# Variants of a helical minibinder against a DUF3227 protein

The starting design is a 90-residue minibinder that lays its first and third helices against a largely helical face of its target, a DUF3227 domain-containing protein from a Candidatus Bathyarchaeota archaeon.

Target sequence: MREIEVLKIMSQNILETLEMYASRDRQLFVKVVRRGLNETLGSAAAETLIYYLGGNEALHDPSIIVDKFRAVLGIGADTIFKHIIREMEKLKIIHFDE

Starting design: SAEEAILAALKERFLEVKMNAGKIMKLAYEKLQKKHGGDEETTKKFFDAEKRVKEAVKKGSENINSIDVLKEVLKTADDLIREAFNLVKS

Predicted structure:
Amino acid sequence: MREIEVLKIMSQNILETLEMYASRDRQLFVKVVRRGLNETLGSAAAETLIYYLGGNEALHDPSIIVDKFRAVLGIGADTIFKHIIREMEKLKIIHFDE
Amino acid sequence: SAEEAILAALKERFLEVKMNAGKIMKLAYEKLQKKHGGDEETTKKFFDAEKRVKEAVKKGSENINSIDVLKEVLKTADDLIREAFNLVKS
Repeated sequence: MREIEVLKIMSQNILETLEMYASRDRQLFVKVVRRGLNETLGSAAAETLIYYLGGNEALHDPSIIVDKFRAVLGIGADTIFKHIIREMEKLKIIHFDE
Repeated sequence: SAEEAILAALKERFLEVKMNAGKIMKLAYEKLQKKHGGDEETTKKFFDAEKRVKEAVKKGSENINSIDVLKEVLKTADDLIREAFNLVKS
């Protein structure tokens, strides 16, 4: 139940969540997106996808990321977004330790 | 156990590559055509790499519970995709 609920939330709010993290720290967001691509696709496929987007500069814009990754990878993109969001959540907890 | 966690992580990454590798290669091919206009030698090299990626994915699927095979397949696929992408960039 909890896993299904998390997947449903991410599917409905992926862009909004990525925009939140990008607005908080754009440079960290770009680094985590690049790392997430490498960890899910491997470095060659990740570099190929980034080249398609127009290079590293395109990674600054969550709407381009979501639109272009879905256009190329279809449903496979959602797994990548889930991974990226999970990594951003871990860094948020570490940096904002209450 | 540690071995079970490693296998689960390798399976997850392999399944993502299996799902996406063909789409990435198609994207690279489209860029290759725009840049090199169908140069025969370059096109042959590209399709050879694509065929070998498909073979690697098949091997990983047939050996989904082998840590050693999945590690090998993931490395092989990455090397072949890089070979194909370098043709696009050249």

From helix 1, binder Val17, Asn20, Ile24 and Leu27 cover a hydrophobic patch that includes target Leu41, Leu49, Val72 and Leu73. From helix 3, Asp78 hydrogen-bonds to target Ser43 and Ala44, Phe85 rests against target Glu47, Thr48 and Tyr51, and Arg82 and Lys89 form salt bridges with that same glutamate.

All structures and outcomes here are computed predictions, with no affinity measurements behind them. Each trial makes one binder substitution in the current lead, the best design so far, and is compared with it.

## Trial 1: p.Glu16Ile

With p.Glu16Ile, the design is more likely to bind, by the model, and becomes the current lead. The glutamate lies against target Thr40 and Thr79, whereas isoleucine keeps only Thr40. Nearby, binder Arg13 now reaches target Glu39, and binder Asn20 meets target Gly76. A compact nonpolar side chain probably suits this border of the hydrophobic patch better than a carboxylate.

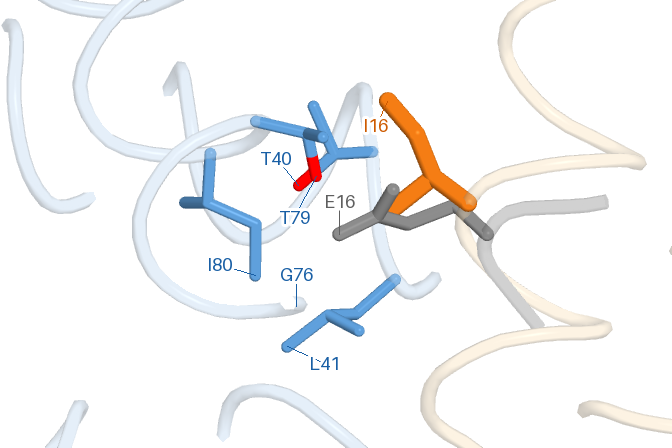
The p.Glu16Ile site, with the old side chain gray, the new one orange, and target residues including Thr40 and Thr79 blue. Here and below, any dashes link polar atoms that lie close in one sampled model; the text counts only contacts that most of the models share.

## Trial 2: p.Asn20Trp

The substitution p.Asn20Trp brings a large predicted loss. Tryptophan touches target Leu41, Leu73 and Gly76, just as asparagine does, but helix 1 suffers elsewhere. Binder Glu12 loses a salt bridge to target Arg86, while binder Arg13 and Val17 leave target Glu39 and Leu41, respectively. The bulky indole seems to wedge this stretch away from the surface.

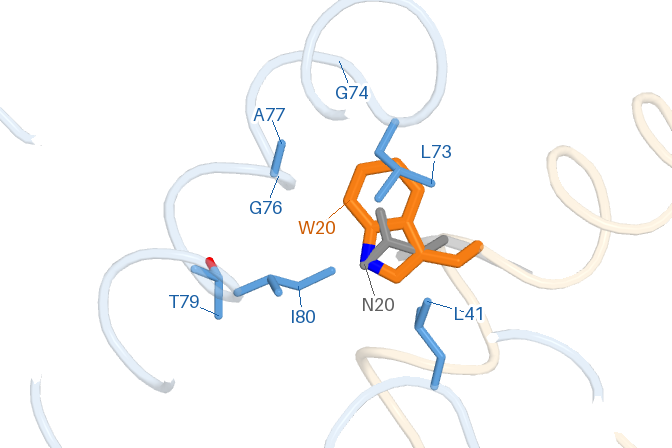
Binder p.Asn20Trp among target Leu41, Leu73, Gly76 and Thr79.

## Trial 3: p.Leu27Arg

Farther along helix 1, p.Leu27Arg is expected to hurt, so leucine stays. Arginine preserves the contacts with target Tyr52 and Val72 and adds a hydrogen bond to the backbone of target Ala71. Binder Ile24, however, trades target Ala45 and Leu49 for Leu41. The new bond may not repay the altered packing and the cost of a charge in nonpolar surroundings.

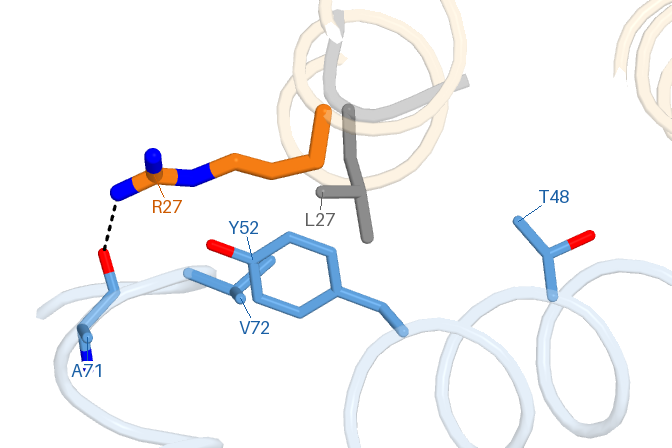
Binder p.Leu27Arg beside target Tyr52, Ala71 and Val72.

## Trial 4: p.Lys23Gly

On making p.Lys23Gly, the modelled interface improves, and glycine is carried forward. Lysine leans on target Leu73 and hydrogen-bonds to its backbone; glycine only grazes target Val72 and Leu73. Binder Asn20 gains a hydrogen bond to the backbone of target Gly76, while binder Arg13 slips off target Glu39. Glycine usually destabilizes a helix, but here removing the side chain may let Asn20 settle more favorably.

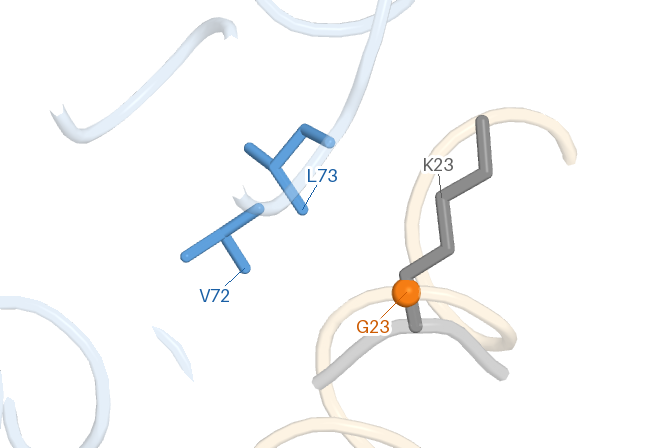
The p.Lys23Gly site opposite target Val72 and Leu73.

## Trial 5: p.Asn20His

With p.Asn20His, the design is far less likely to bind, by the model. Histidine retains asparagine's contacts, including the bond to target Gly76, and also reaches target Ile80. Binder Ile16 and Leu27 pick up target Thr79 and Leu49, although binder Asp78 loses target Gly42. These contacts do not explain so large a drop.

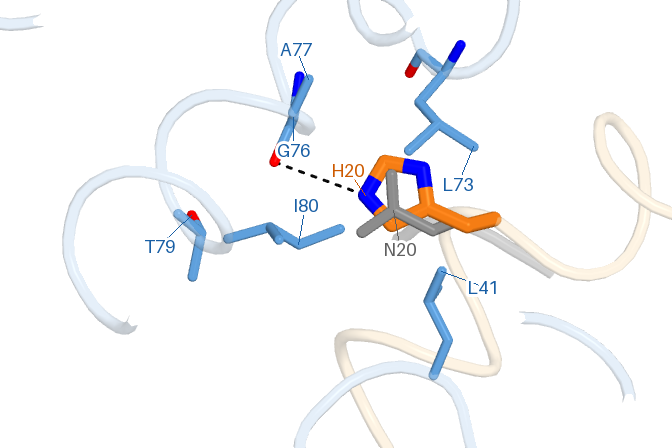
Binder p.Asn20His with target Leu41, Leu73, Gly76 and Ile80.

## Trial 6: p.Glu12Pro

Earlier in helix 1, p.Glu12Pro gives a predicted loss. The glutamate's salt bridge to target Arg86 disappears, and proline makes no lasting contact in its place. The missing charge pair is a likely cause, and proline's poor fit in helices may contribute.

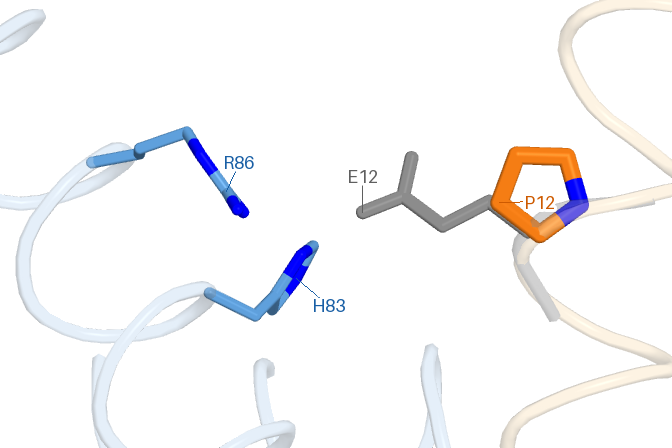
The p.Glu12Pro site with target His83 and Arg86.

## Trial 7: p.Arg13His

The substitution p.Arg13His leaves the prediction about the same, and arginine is retained. Arginine rests on target Thr40; histidine does too, while also touching target Glu39 and hydrogen-bonding to its backbone. On helix 3, binder Asp78 loses target Gly42. The added local contacts bring no net advantage.

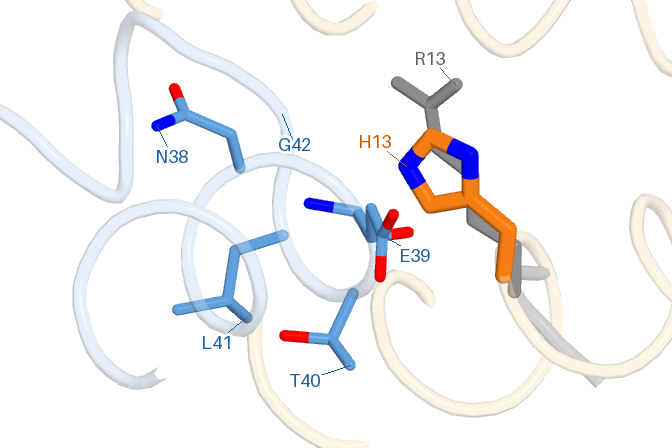
Binder p.Arg13His near target Glu39 and Thr40.

## Trial 8: p.Arg13Asn

Under p.Arg13Asn, the modelled interface deteriorates. Asparagine hydrogen-bonds to the backbone of target Glu39 but gives up arginine's contact with target Thr40, while binder Leu27 gains target Leu49. The shorter side chain may cover this edge less well, though the contacts do not settle the cause.

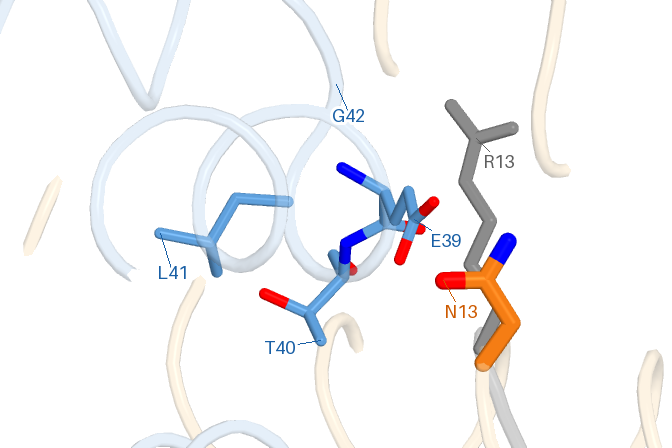
Binder p.Arg13Asn alongside target Glu39, Thr40, Leu41 and Gly42.

## Trial 9: p.Asn20Ile

Introducing p.Asn20Ile is expected to hurt badly. Isoleucine still meets target Leu41 and Leu73 but loses both the packing and the hydrogen bond at target Gly76. Binder Ile24 also loses target Leu49, although binder Ile16 and Lys31 gain target Thr79 and Tyr51. Despite the neighboring leucines, this spot appears to prefer a small polar group able to pair with the target backbone.

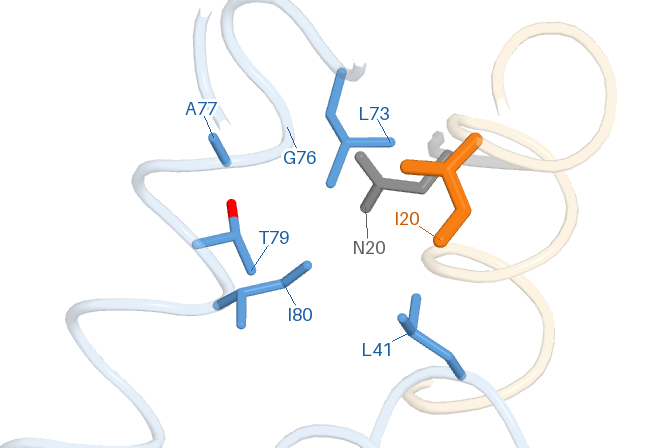
The p.Asn20Ile site among target Leu41, Leu73 and Gly76.

## Trial 10: p.Arg13Gln

With p.Arg13Gln, the design is about as likely to bind as before, by the model, and the current lead stands. Glutamine keeps the contact with target Thr40 and adds packing and a backbone hydrogen bond at target Glu39. As with histidine, the extra bond may be worth little because it replaces one to water.

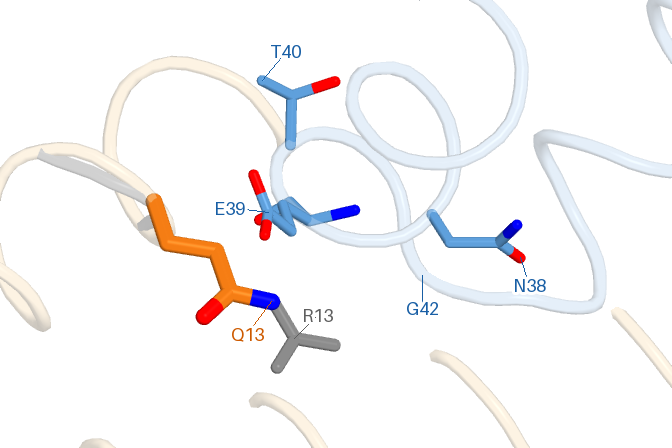
Binder p.Arg13Gln next to target Asn38, Glu39 and Thr40.

## Trial 11: p.Ile16Leu

The isomeric substitution p.Ile16Leu produces a predicted loss. Either residue touches target Thr40, but with leucine, binder Asn20 loses its hydrogen bond to target Gly76 and binder Ile24 parts from target Leu49. Where the side chain branches seems to affect how the following turns of helix 1 sit.

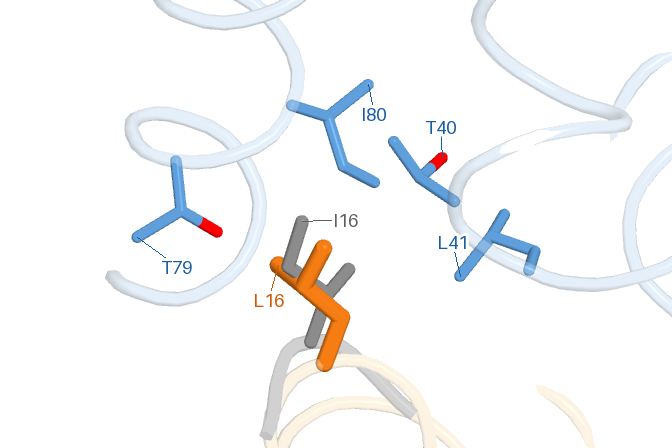
Binder p.Ile16Leu with target Thr40, Leu41, Thr79 and Ile80.

## Trial 12: p.Phe85Tyr

On helix 3, p.Phe85Tyr makes the design less likely to bind, by the model. The ring stays against target Glu47 and Thr48 but no longer meets target Tyr51. Binder Lys31 picks up that tyrosine and binder Leu27 gains target Leu49, without making up the difference. Accommodating the hydroxyl may pull the ring out of its preferred position.

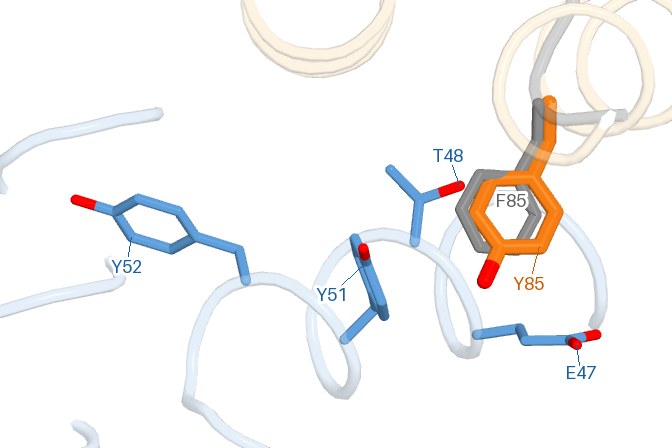
The p.Phe85Tyr site facing target Glu47, Thr48 and Tyr51.

## Trial 13: p.Lys89Arg

Near the C-terminus, p.Lys89Arg is predicted to be neutral, so lysine remains. Both side chains form a salt bridge with target Glu47, which suggests that either kind of positive group serves here.

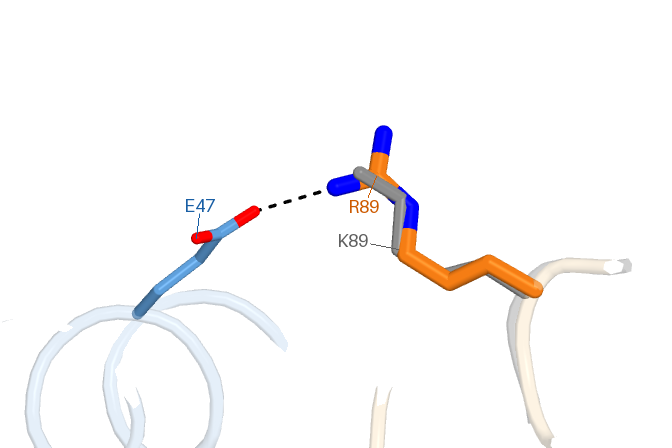
Binder p.Lys89Arg and target Glu47.

## Trial 14: p.Ala28Val

Back on helix 1, p.Ala28Val yields a predicted gain and joins the current lead. Alanine has no persistent contact with the target, and valine just brushes target Thr48. About two turns away, binder Asn20 acquires a hydrogen bond to target Thr79. With so little direct contact, the benefit may come from a subtle adjustment in the seating of the helix.

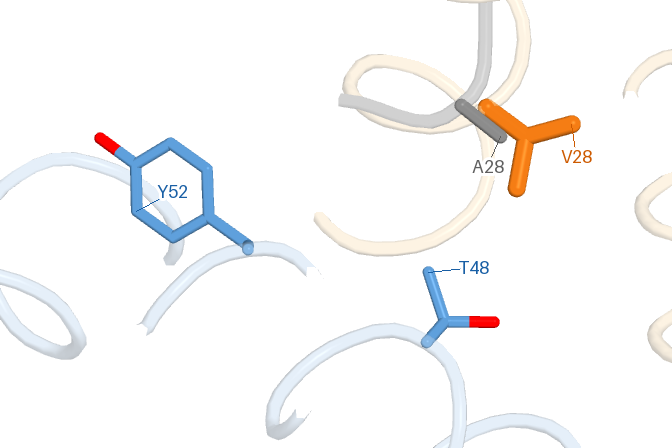
Binder p.Ala28Val near target Thr48 and Tyr52.

## Trial 15: p.Ile24Ala

After p.Ile24Ala, the modelled interface deteriorates sharply. Isoleucine nestles against target Ala45, Leu49 and Leu73, whereas the alanine variant cannot be placed reliably on the target. A methyl group is presumably too small to fill the middle of the hydrophobic patch.

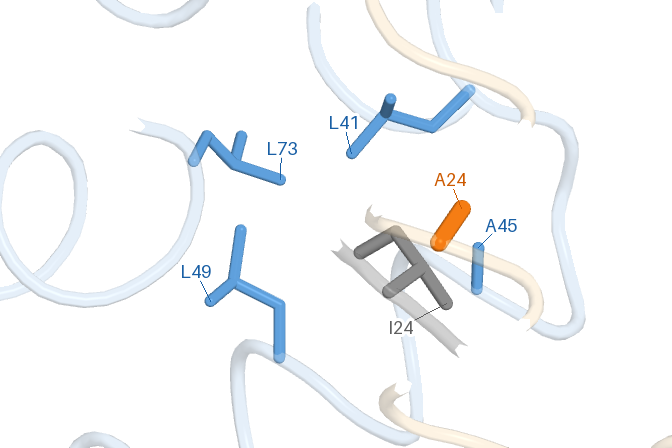
The p.Ile24Ala site with target Leu41, Ala45, Leu49 and Leu73.

## Trial 16: p.Asn20His with Val28 present

In the Val28 background, p.Asn20His is expected to hurt. Histidine maintains the packing against target Leu41, Leu73 and Gly76 and the bond to the Gly76 backbone, but lacks asparagine's hydrogen bond to target Thr79. Binder Ile16 gains contact with that threonine, and binder Ile24 loses target Leu49. Since histidine also fares poorly before the Thr79 bond appears, ring size or shape is a plausible common cause.

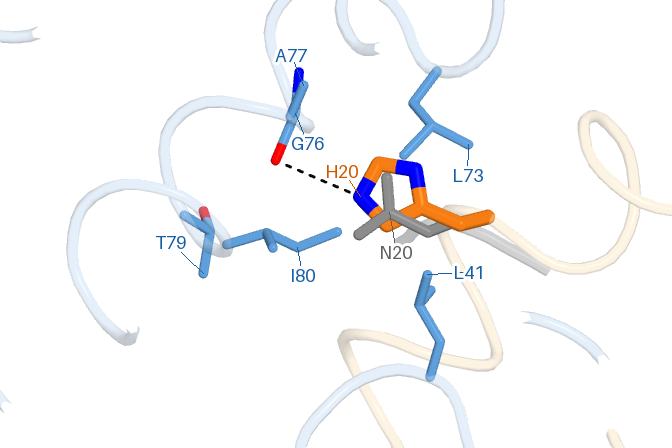
Binder p.Asn20His beside target Leu41, Leu73, Gly76 and Thr79.

## Trial 17: p.Arg13Lys

The substitution p.Arg13Lys makes no appreciable predicted difference and is not adopted. In the current lead, arginine hydrogen-bonds to the backbone of target Glu39; lysine lies against target Thr40 instead. These arrangements appear roughly interchangeable.

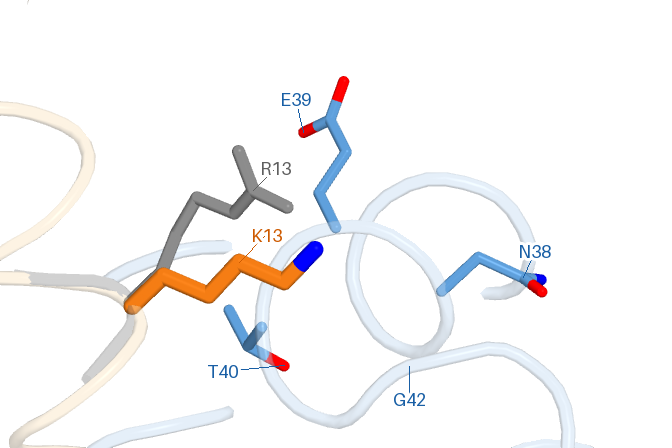
Binder p.Arg13Lys by target Glu39 and Thr40.

## Trial 18: p.Glu12Leu

With p.Glu12Leu, the design is much less likely to bind, by the model. Leucine cannot replace the salt bridge to target Arg86, and no dependable bound arrangement emerges. Because leucine is comfortable in helices, this result and the proline result together point to the carboxylate as the important feature.

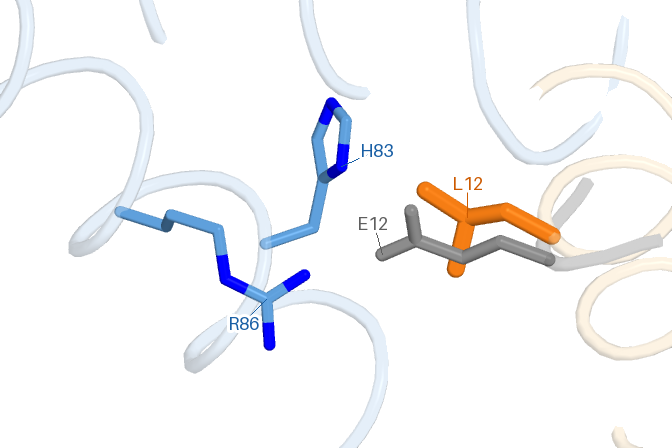
The p.Glu12Leu variant superimposed on the earlier design's pose, with target His83 and Arg86.

## Trial 19: p.Lys31Leu

Toward the far end of helix 1, p.Lys31Leu is expected to help, and it is kept. Lysine has no stable target partner in the current lead, whereas leucine settles against target Tyr51. Binder Val88, on helix 3, now meets the same tyrosine. The gain probably reflects nonpolar side chains from both helices gathering around its ring.

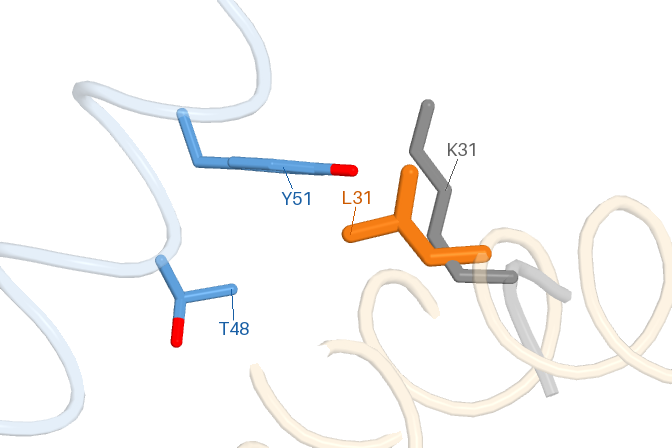
Binder p.Lys31Leu with target Thr48 and Tyr51.

## The design with p.Glu16Ile, p.Lys23Gly, p.Ala28Val and p.Lys31Leu

The best design of the series carries these four substitutions, all in helix 1. By the model it is far more likely to bind than the starting design, and its interface is predicted with confidence.

Final design: SAEEAILAALKERFLIVKMNAGGIMKLVYELLQKKHGGDEETTKKFFDAEKRVKEAVKKGSENINSIDVLKEVLKTADDLIREAFNLVKS

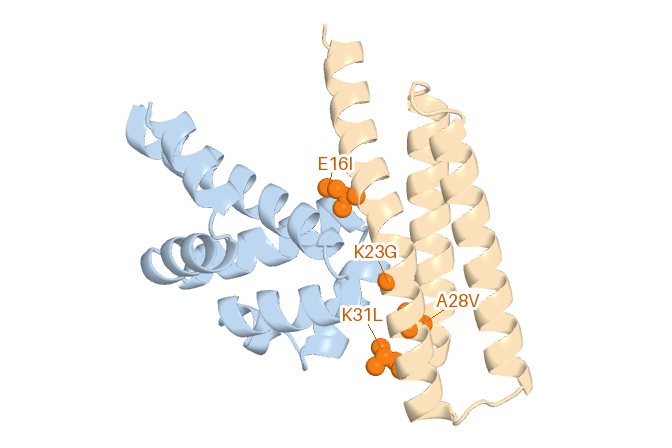
The whole final complex, with the target pale blue, the binder pale orange, and side chains that differ from the start as orange spheres.

## What this target wants from a binder

The predictions favor a nonpolar face on helix 1, with binder Ile24 against target Ala45, Leu49 and Leu73, Leu27 against target Tyr52 and Val72, and Leu31 against target Tyr51. At binder position 16 they prefer isoleucine to glutamate or leucine. Glycine at 23 and valine at 28 are also favored, perhaps for their effect on how the helix sits.

On the polar side, the predictions favor binder Asn20, whose small amide bonds to target Gly76 and Thr79, and binder Glu12 opposite target Arg86. Binder position 13 is more permissive, taking arginine, lysine, glutamine or histidine about equally, though asparagine does worse.

On helix 3, the predictions prefer phenylalanine to tyrosine at 85 and accept lysine or arginine at 89, opposite target Glu47. Binder Asp78, Ile81 and Arg82 engage the region of target Ser43, Ala44 and Glu47 in both the starting and final models, but no substitution tests them.

The changes most strongly disfavored by the predictions are shrinking binder Ile24 to alanine, replacing Glu12 with leucine, and putting a ring or a branched hydrophobic side chain at position 20. Proline at 12 and arginine at 27 are also expected to hurt.